# Mutating a minibinder against QseB

The target is the DNA-binding transcriptional activator QseB from Pseudomonadota.

Target sequence: MRLLLAEDDWMIGQALREGLNQEGFVVDWVQDGHQAELALKVAEADYALLLLDLGLPRLSGLDLLTDLRRRGAGIPVLILTARDSLSDRVLGLNSGADDYLVKPFELDELVARIHALVRRAAGRAEPVVEHGPLRLLPVKRECWLRGEPVELSAREFDLLYALLEKPGAVLSRTRLEERVYGWGQEVVSNAIDVHIHHLRKKLGPGFIVNVRGVGYRVAQA

Starting minibinder: MTEQQRARRIFALAMFAQVTARARERAERAGGGRHAEEARAIYRRLVRLFLKYLRAFLDELEEDARQ

A model of the two together, with the target as the first chain:
């Protein structure tokens, strides 16, 4: 699940990105409102949720949110703020935010609110991704094969989920790296191949197919 | 260092502490092999980052006290 984080404080932004990465999110982190605007204009459909600090330089978080909603974007927005006054909360929500979280907050609270907003936006009860003998629960981040639990790392889960979004579609290594690690992060050149290897050991050698020169896909159910 | 800057530092350090504690728990629960080694590497990296930021914060507090 890919998130956009708009936070100008480098220490807060790095801590949130690291924490959310451990919870299985892919986080693209930008530090000003212009960068956030550009990321949304280019790749909004790739983001499940925007984490928005209101105090961004260059383009304020409220202006960004107002412009986003004016052009009809429906991406869930969770405001992160140091202020908890009623007027600040009302202003943020009236500008089109879906929820509001006051600093300081616990990581578990942030993660719970992200999941709630993403599930509501999807318009579904807890989704189950099924592919042949495999069942994947994206919200719980659980995987079952032939009714037995399979333990996946966060990266293995993200990779498998990406491949299952459109079964049979071939995803390039570059696209998988983007979905699993996000853009703007350093990635070990063969990191995807390592995760594919581990998935094959756990799921069986025929589950993930290598399309030489192109990428990877899941086998037909 | 302003009051707002101090609050931001404290929040970030608290978040890093939470993230580091989770990485420690994952490293402790990891079995053997590559998963365990990866989990320990993540934990060590986070500990180093946390200590770096904590040291920088303490240095700023000490400088403020001297002025």
């Amino acid at each position: 699940m890919r998130l956009l984080l708009a936070e100008d404080d480098w220490m807060i932004g790095q801590a949130l990105r690291e924490g959310l990465n451990q919870e299985g999110f892919v986080v693209d982190w930008v530090q000003d409102g212009h960068q956030a605007e550009l990321a949304l204009k280019v790749a909004e459909a790739d983001y499940a949720l925007l984490l928005l600090d209101l105090g961004l330089p260059r383009l304020s978080g409220l202006d960004l949110l107002t412009d986003l909603r004016r052009r009809g974007a429906g991406i869930p927005v969770l405001i992160l703020t140091a202020r908890d006054s009623l007027s600040d909360r009302v202003l943020g929500l009236n500008s089109g935010a879906d929820d509001y979280l006051v600093k300081p907050f616990e990581l578990d609270e942030l993660v719970a609110r992200i999941h709630a907003l993403v599930r509501r936006a999807a318009g579904r009860a807890e989704p189950v991704v099924e592919h042949g003998p495999l069942r994947l629960l994206p919200v719980k981040r659980e995987c079952w094969l032939r009714g037995e639990p399979v333990e996946l790392s966060a990266r293995e889960f993200d990779l498998l989920y990406a491949l299952l979004e459109k079964p049979g579609a071939v995803l390039s290594r570059t696209r998988l790296e983007e979905r699993v690690y996000g853009w703007g992060q350093e990635v070990v050149s063969n990191a995807i191949d390592v995760h594919i290897h581990h998935l094959r050991k756990k799921l069986g050698p025929g589950f993930i197919v290598n399309v030489r020169g192109v990428g990877y896909r899941v086998a037909q159910a | 260092m302003t009051e707002q800057q101090r609050a931001r530092r404290i929040f970030a350090l608290a978040m890093f502490a939470q993230v580091t504690a989770r990485a420690r728990e994952r490293a402790e629960r990891a079995g053997g092999g590559r998963h365990a080694e990866e989990a320990r590497a993540i934990y060590r990296r986070l500990v180093r980052l946390f200590l770096k930021y904590l040291r920088a914060f303490l240095d700023e507090l000490e400088e403020d006290a001297r002025q």

Nothing here comes from an assay: all structures and effects on binding are a model's predictions.

## The middle of binder helix 1

Does Ala12Lys undermine what the starting design, our first incumbent, already does well?

Yes, it undermines predicted binding. Binder Ala12 nestles against target Met11 and Ile12, whereas the lysine design cannot be placed reliably. A long, charged side chain probably lacks room in this hydrophobic spot.

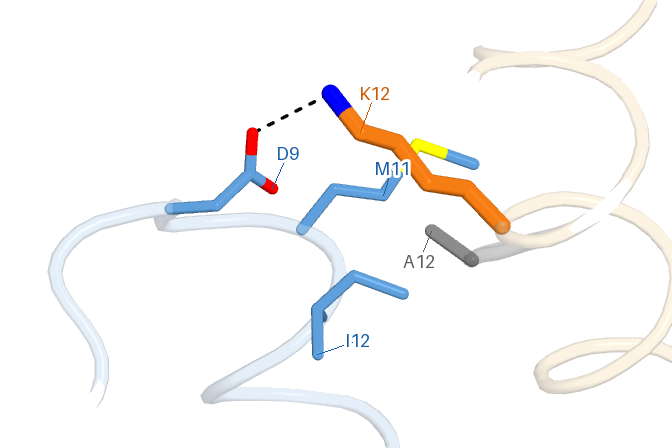
Ala12Lys near target Asp9, Met11 and Ile12, with the old side chain gray, the new one orange and target residues blue. Each close-up shows one of several predicted models, with close polar atoms joined by dashes; a bond that most other predictions lack is treated as absent in the text.

Suppose Phe11Leu is introduced: what happens to binding?

Predicted binding decreases sharply. Binder Phe11 rests against target Ile12, Lys103, Pro104 and Phe105, and with leucine no convincing complex emerges. Hydrophobicity alone seems insufficient without the ring's size and shape.

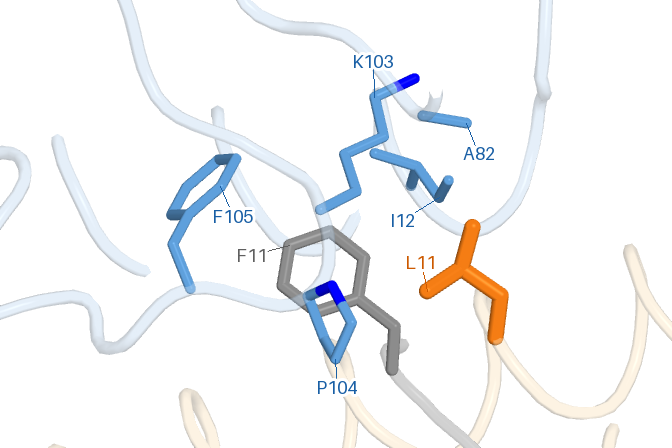
Phe11Leu among target Ile12, Ala82, Lys103, Pro104 and Phe105.

Which word fits the Met15Ser design's binding, stronger or weaker?

Much weaker, the model predicts. Binder Met15 reaches target Ala15, Leu16, Phe105 and Leu107. Serine leaves the docking uncertain, presumably because it is too short and polar to fill this greasy patch.

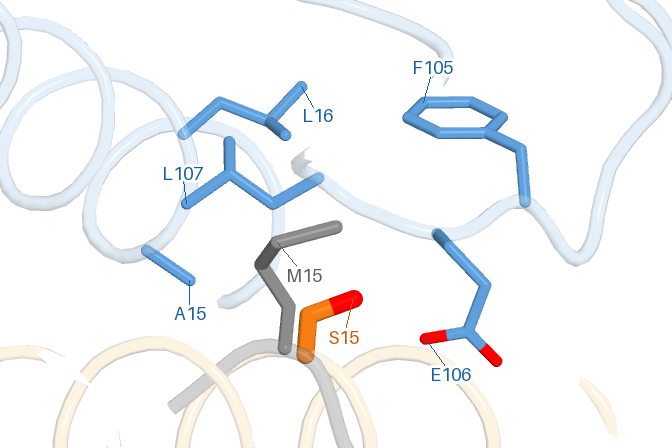
Met15Ser with target Ala15, Leu16, Phe105, Glu106 and Leu107.

Put plainly, does Phe11Ala help or harm binding?

It harms predicted binding badly, and the binder has no dependable placement. A methyl group probably cannot cover the surface that the ring spans between target Ile12 and Phe105.

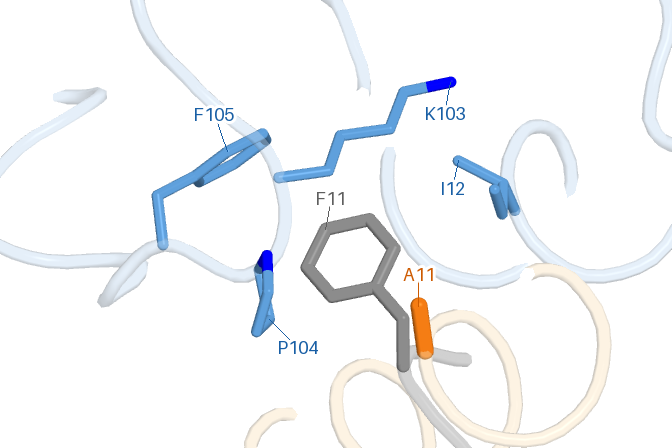
Phe11Ala facing target Ile12, Lys103, Pro104 and Phe105.

## Along binder helix 2

Does the Ala56Ile design outperform the incumbent at binding?

Yes, by a wide margin in the prediction. Binder Ala56 has no consistent contact, but isoleucine reaches target Trp10, and binder Arg9 gains a salt bridge to target Asp9. The larger side chain likely extends the hydrophobic interface over the indole ring. This design becomes the incumbent.

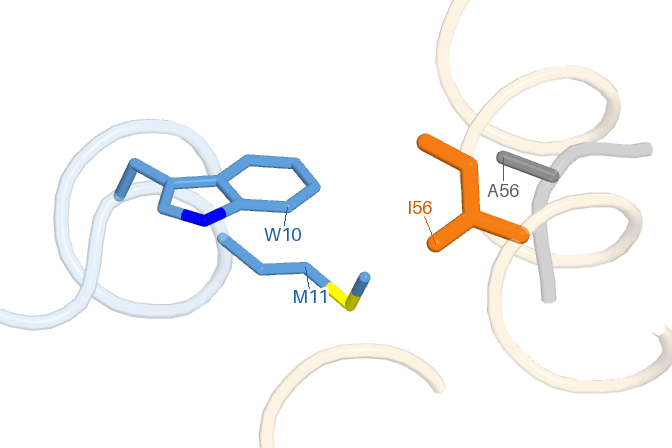
Ala56Ile beside target Trp10 and Met11.

Does Arg45Ser weaken binding?

Yes, modelled binding falls steeply. Binder Arg45 forms a salt bridge with target Glu18, while serine makes no lasting contact. Both reach and positive charge appear useful opposite this carboxylate.

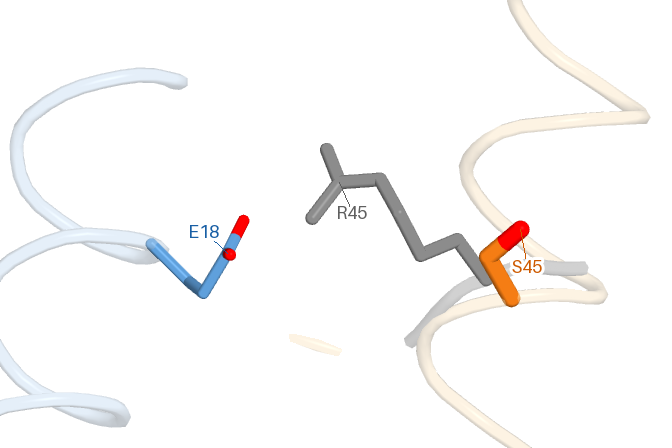
Arg45Ser opposite target Glu18.

Does Tyr53Arg undermine the incumbent's hold on the target?

Yes, it is predicted to. Binder Tyr53 lies against target Trp10, Met11 and Gln14. Arginine still touches the first two and hydrogen-bonds to the third, so the contacts do not explain the decline.

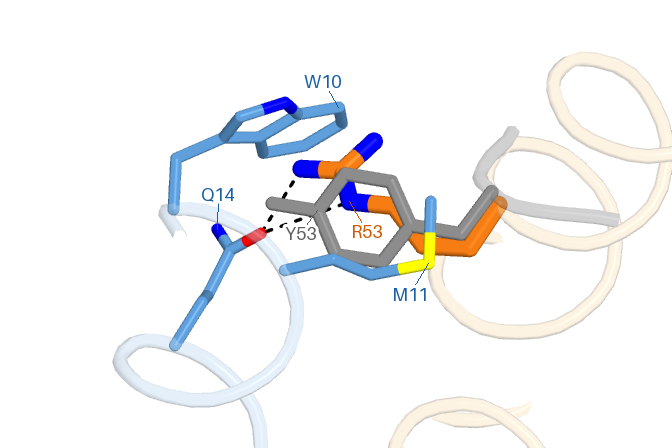
Tyr53Arg alongside target Trp10, Met11 and Gln14.

## Binder helix 1 and the start of helix 2

What happens to binding if Phe16His goes in?

Computed binding decreases greatly. Binder Phe16 covers target Gln14 and Ala15; with histidine, the binder sits differently and this position has no stable partner. The smaller, more polar ring may be unable to hold the original arrangement.

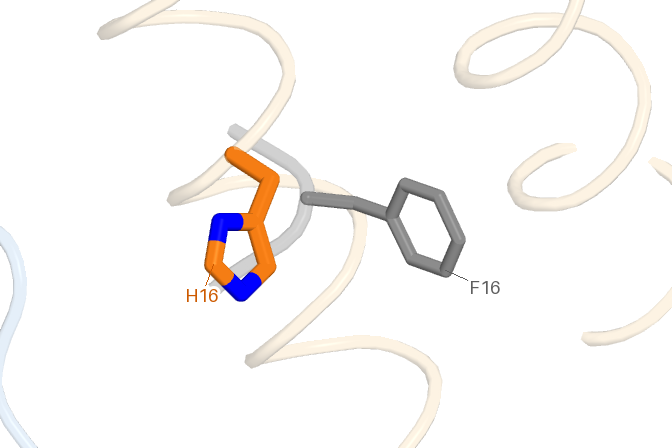
Phe16His with the old binder laid onto the new pose and no target residue near enough to draw.

Is binding stronger or weaker with His35Met?

Neither; the predictions are about equal. Neither side chain at binder position 35 engages the target consistently, which probably explains the indifference. The incumbent keeps histidine.

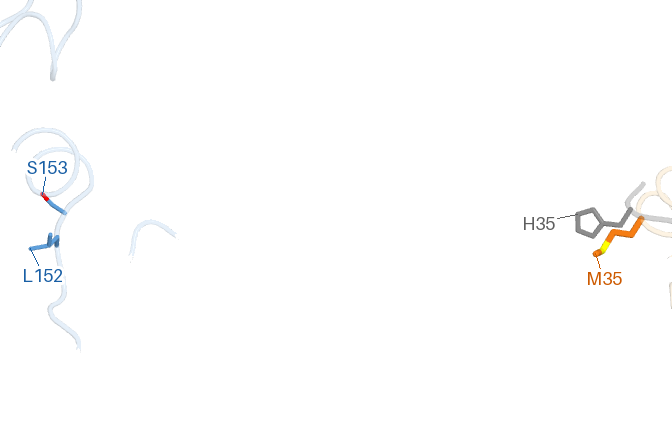
His35Met with target Leu152 and Ser153.

Is Ala23Thr a help or a harm to binding?

A serious harm, according to the model. Binder Ala23 only grazes target Gln22, and threonine hydrogen-bonds to it. That contact does not account for the loss, though a β-branched residue may suit the helix less well than alanine.

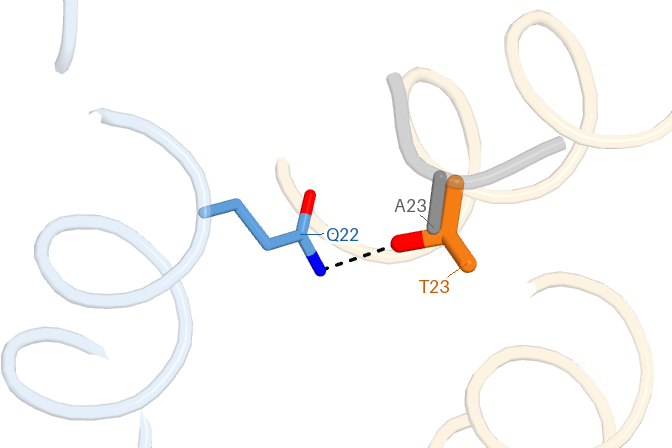
Ala23Thr next to target Gln22.

Does the Met15Tyr design bind better than the incumbent?

No, it is expected to underperform severely. Methionine's fit against target Ala15, Leu16, Phe105 and Leu107 gives way to an ill-defined complex. Since both small serine and bulky tyrosine fare poorly, the site seems to prefer a flexible, medium-sized hydrophobic chain.

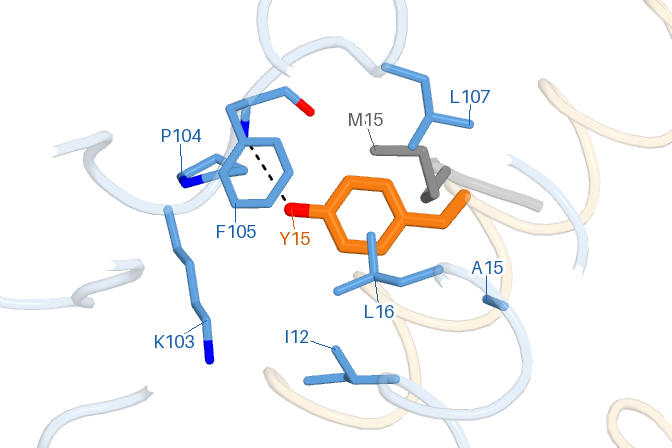
Met15Tyr amid target residues including Ala15, Leu16, Phe105 and Leu107.

Does Arg8Gly weaken binding?

No, predicted binding looks unaffected. In the incumbent, binder Arg8 forms salt bridges with target Glu7, Asp8 and Asp9 and leans on target Ile12. Glycine merely brushes that isoleucine, and binder Met15 loses touch with target Leu16. Perhaps exposure to water makes those bridges worth little. The mutation is not carried forward.

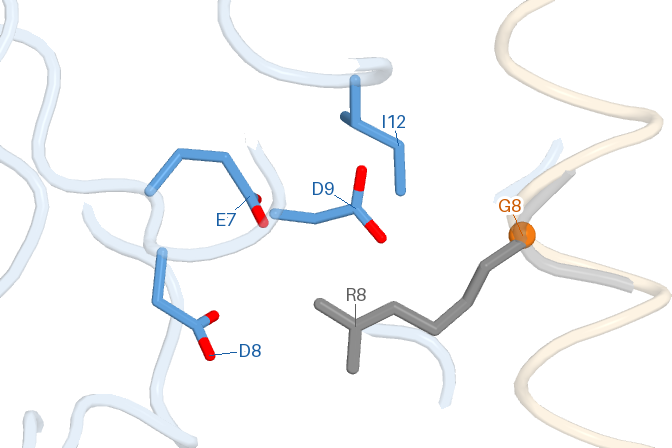
Arg8Gly near target Glu7, Asp8, Asp9 and Ile12.

## Around target Gln22, Glu23 and His198

Does Leu46Thr undermine what the incumbent does well?

No, it builds on it, improving predicted binding. Binder Leu46 presses against target Glu18, whereas threonine hydrogen-bonds to target Gln22. Binder Ile42 also meets that glutamine, while binder Val19 and Arg26 lose their hold on it, and binder Leu13 gains contact with target Met11. A small hydroxyl side chain plausibly suits this polar area, though the surrounding rearrangement may contribute. The new incumbent carries Leu46Thr/Ala56Ile.

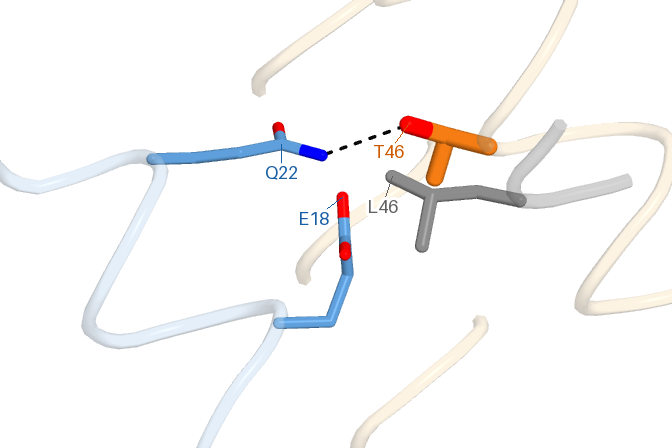
Leu46Thr beside target Glu18 and Gln22.

If Arg22Lys is introduced, how does binding respond?

It stays put in the model. Lysine preserves binder Arg22's salt bridges to target Glu23 and Asp108 and also touches target Leu107, suggesting that either long, positive side chain serves. The incumbent retains arginine.

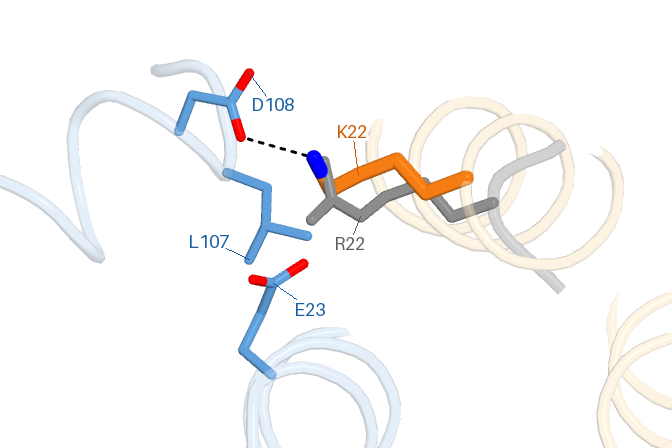
Arg22Lys with target Glu23, Leu107 and Asp108.

Stronger or weaker: which describes binding with Arg34Pro?

Neither; computed binding is about equal. Binder Arg34 hydrogen-bonds to target His198, and proline gives up that apparently dispensable contact. Proline may be tolerated because it falls near the start of helix 2. The incumbent is unchanged.

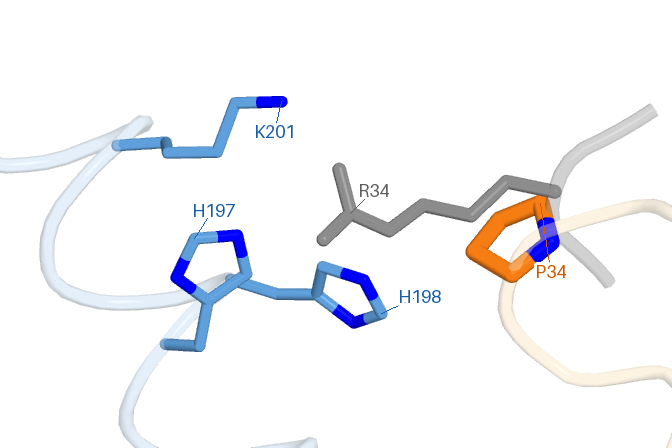
Arg34Pro near target His197, His198 and Lys201.

## Aromatic and charged sites on the binding face

In plain terms, does Phe11Trp help or harm binding?

It harms predicted binding considerably. Tryptophan keeps phenylalanine's contacts with target Ile12, Lys103, Pro104 and Phe105 and adds a hydrogen bond to the backbone of the last. Binder Arg26 also returns to target Gln22. However, binder Met15 parts from target Phe105, and binder Gln18 stops packing against target Glu106. The larger ring may disturb its neighbours; together with leucine and alanine, it suggests a site closely matched to phenylalanine.

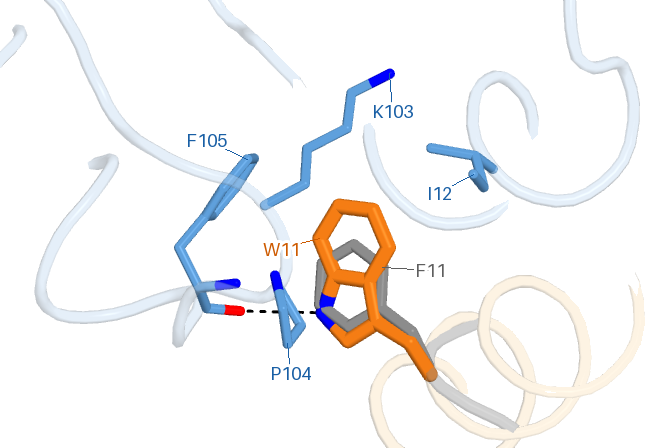
Phe11Trp among target Ile12, Lys103, Pro104 and Phe105, with the old binder laid onto the new pose.

Does the Tyr53Asn design outperform the incumbent at binding?

Yes, it is predicted to. Compared with binder Tyr53, asparagine gives up target Trp10, stays against target Met11 and turns packing with target Gln14 into a hydrogen bond. Arginine bonds to the same glutamine yet fares worse, so the advantage may lie in doing so with a compact, neutral side chain. The mutation joins the incumbent.

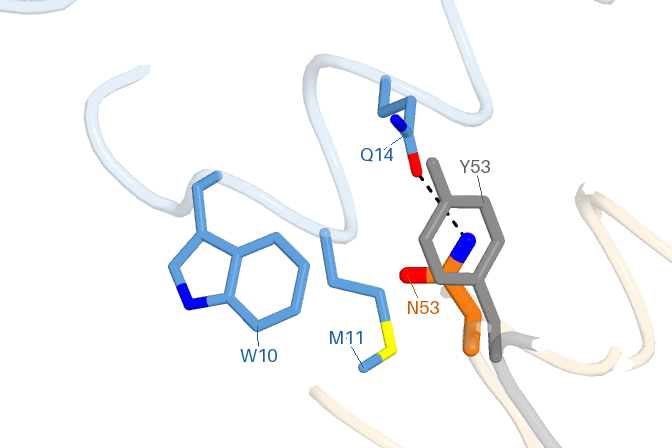
Tyr53Asn alongside target Trp10, Met11 and Gln14.

Does Arg22Asp weaken binding?

Yes, the predicted loss is large. Binder Arg22 bridges target Glu23 and Asp108 and rests on target Leu107; aspartate instead puts a negative charge near both acids. Elsewhere, binder Arg26 replaces Thr46 in bonding to target Gln22, and binder Arg9 and Gln18 lose packing against target Trp10 and Glu106, respectively. Given that lysine is tolerated, charge reversal is the likely cause.

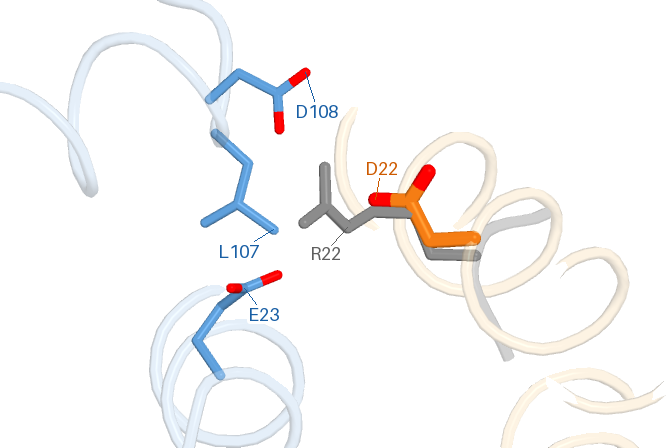
Arg22Asp facing target Glu23, Leu107 and Asp108.

## The whole interface

The best design overall is Leu46Thr/Tyr53Asn/Ala56Ile, with a confidently modelled interface and far better predicted binding than the start.

Final sequence: MTEQQRARRIFALAMFAQVTARARERAERAGGGRHAEEARAIYRRTVRLFLKNLRIFLDELEEDARQ

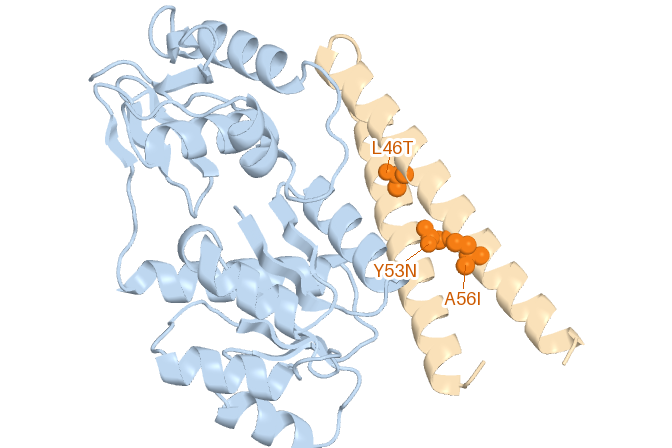
The final complex, with the target pale blue, the binder pale orange and the Leu46Thr/Tyr53Asn/Ala56Ile side chains as orange spheres.

Against QseB, the predictions favor a closely fitted hydrophobic core on binder helix 1: phenylalanine at 11 and 16, a small alanine at 12 and a flexible methionine at 15. Together these cover the target surface around Met11, Ile12, Ala15 and Phe105. Beside that core, they favor long, positive side chains, with arginine or lysine at binder position 22 for target Glu23 and Asp108, and arginine at 45 for target Glu18.

On binder helix 2, they also favor isoleucine at 56 against target Trp10, and compact, neutral hydrogen-bonding residues at 46 and 53 for target Gln22 and Gln14. Binder positions 8, 34 and 35 each tolerate the one mutation tried.

The predictions argue against resizing the core residues or making them polar, removing the positive charge at binder position 45 or reversing it at 22, and placing arginine at 53 or threonine at 23. An added hydrogen bond does not by itself promise better predicted binding; the side chain that makes it apparently has to fit as well.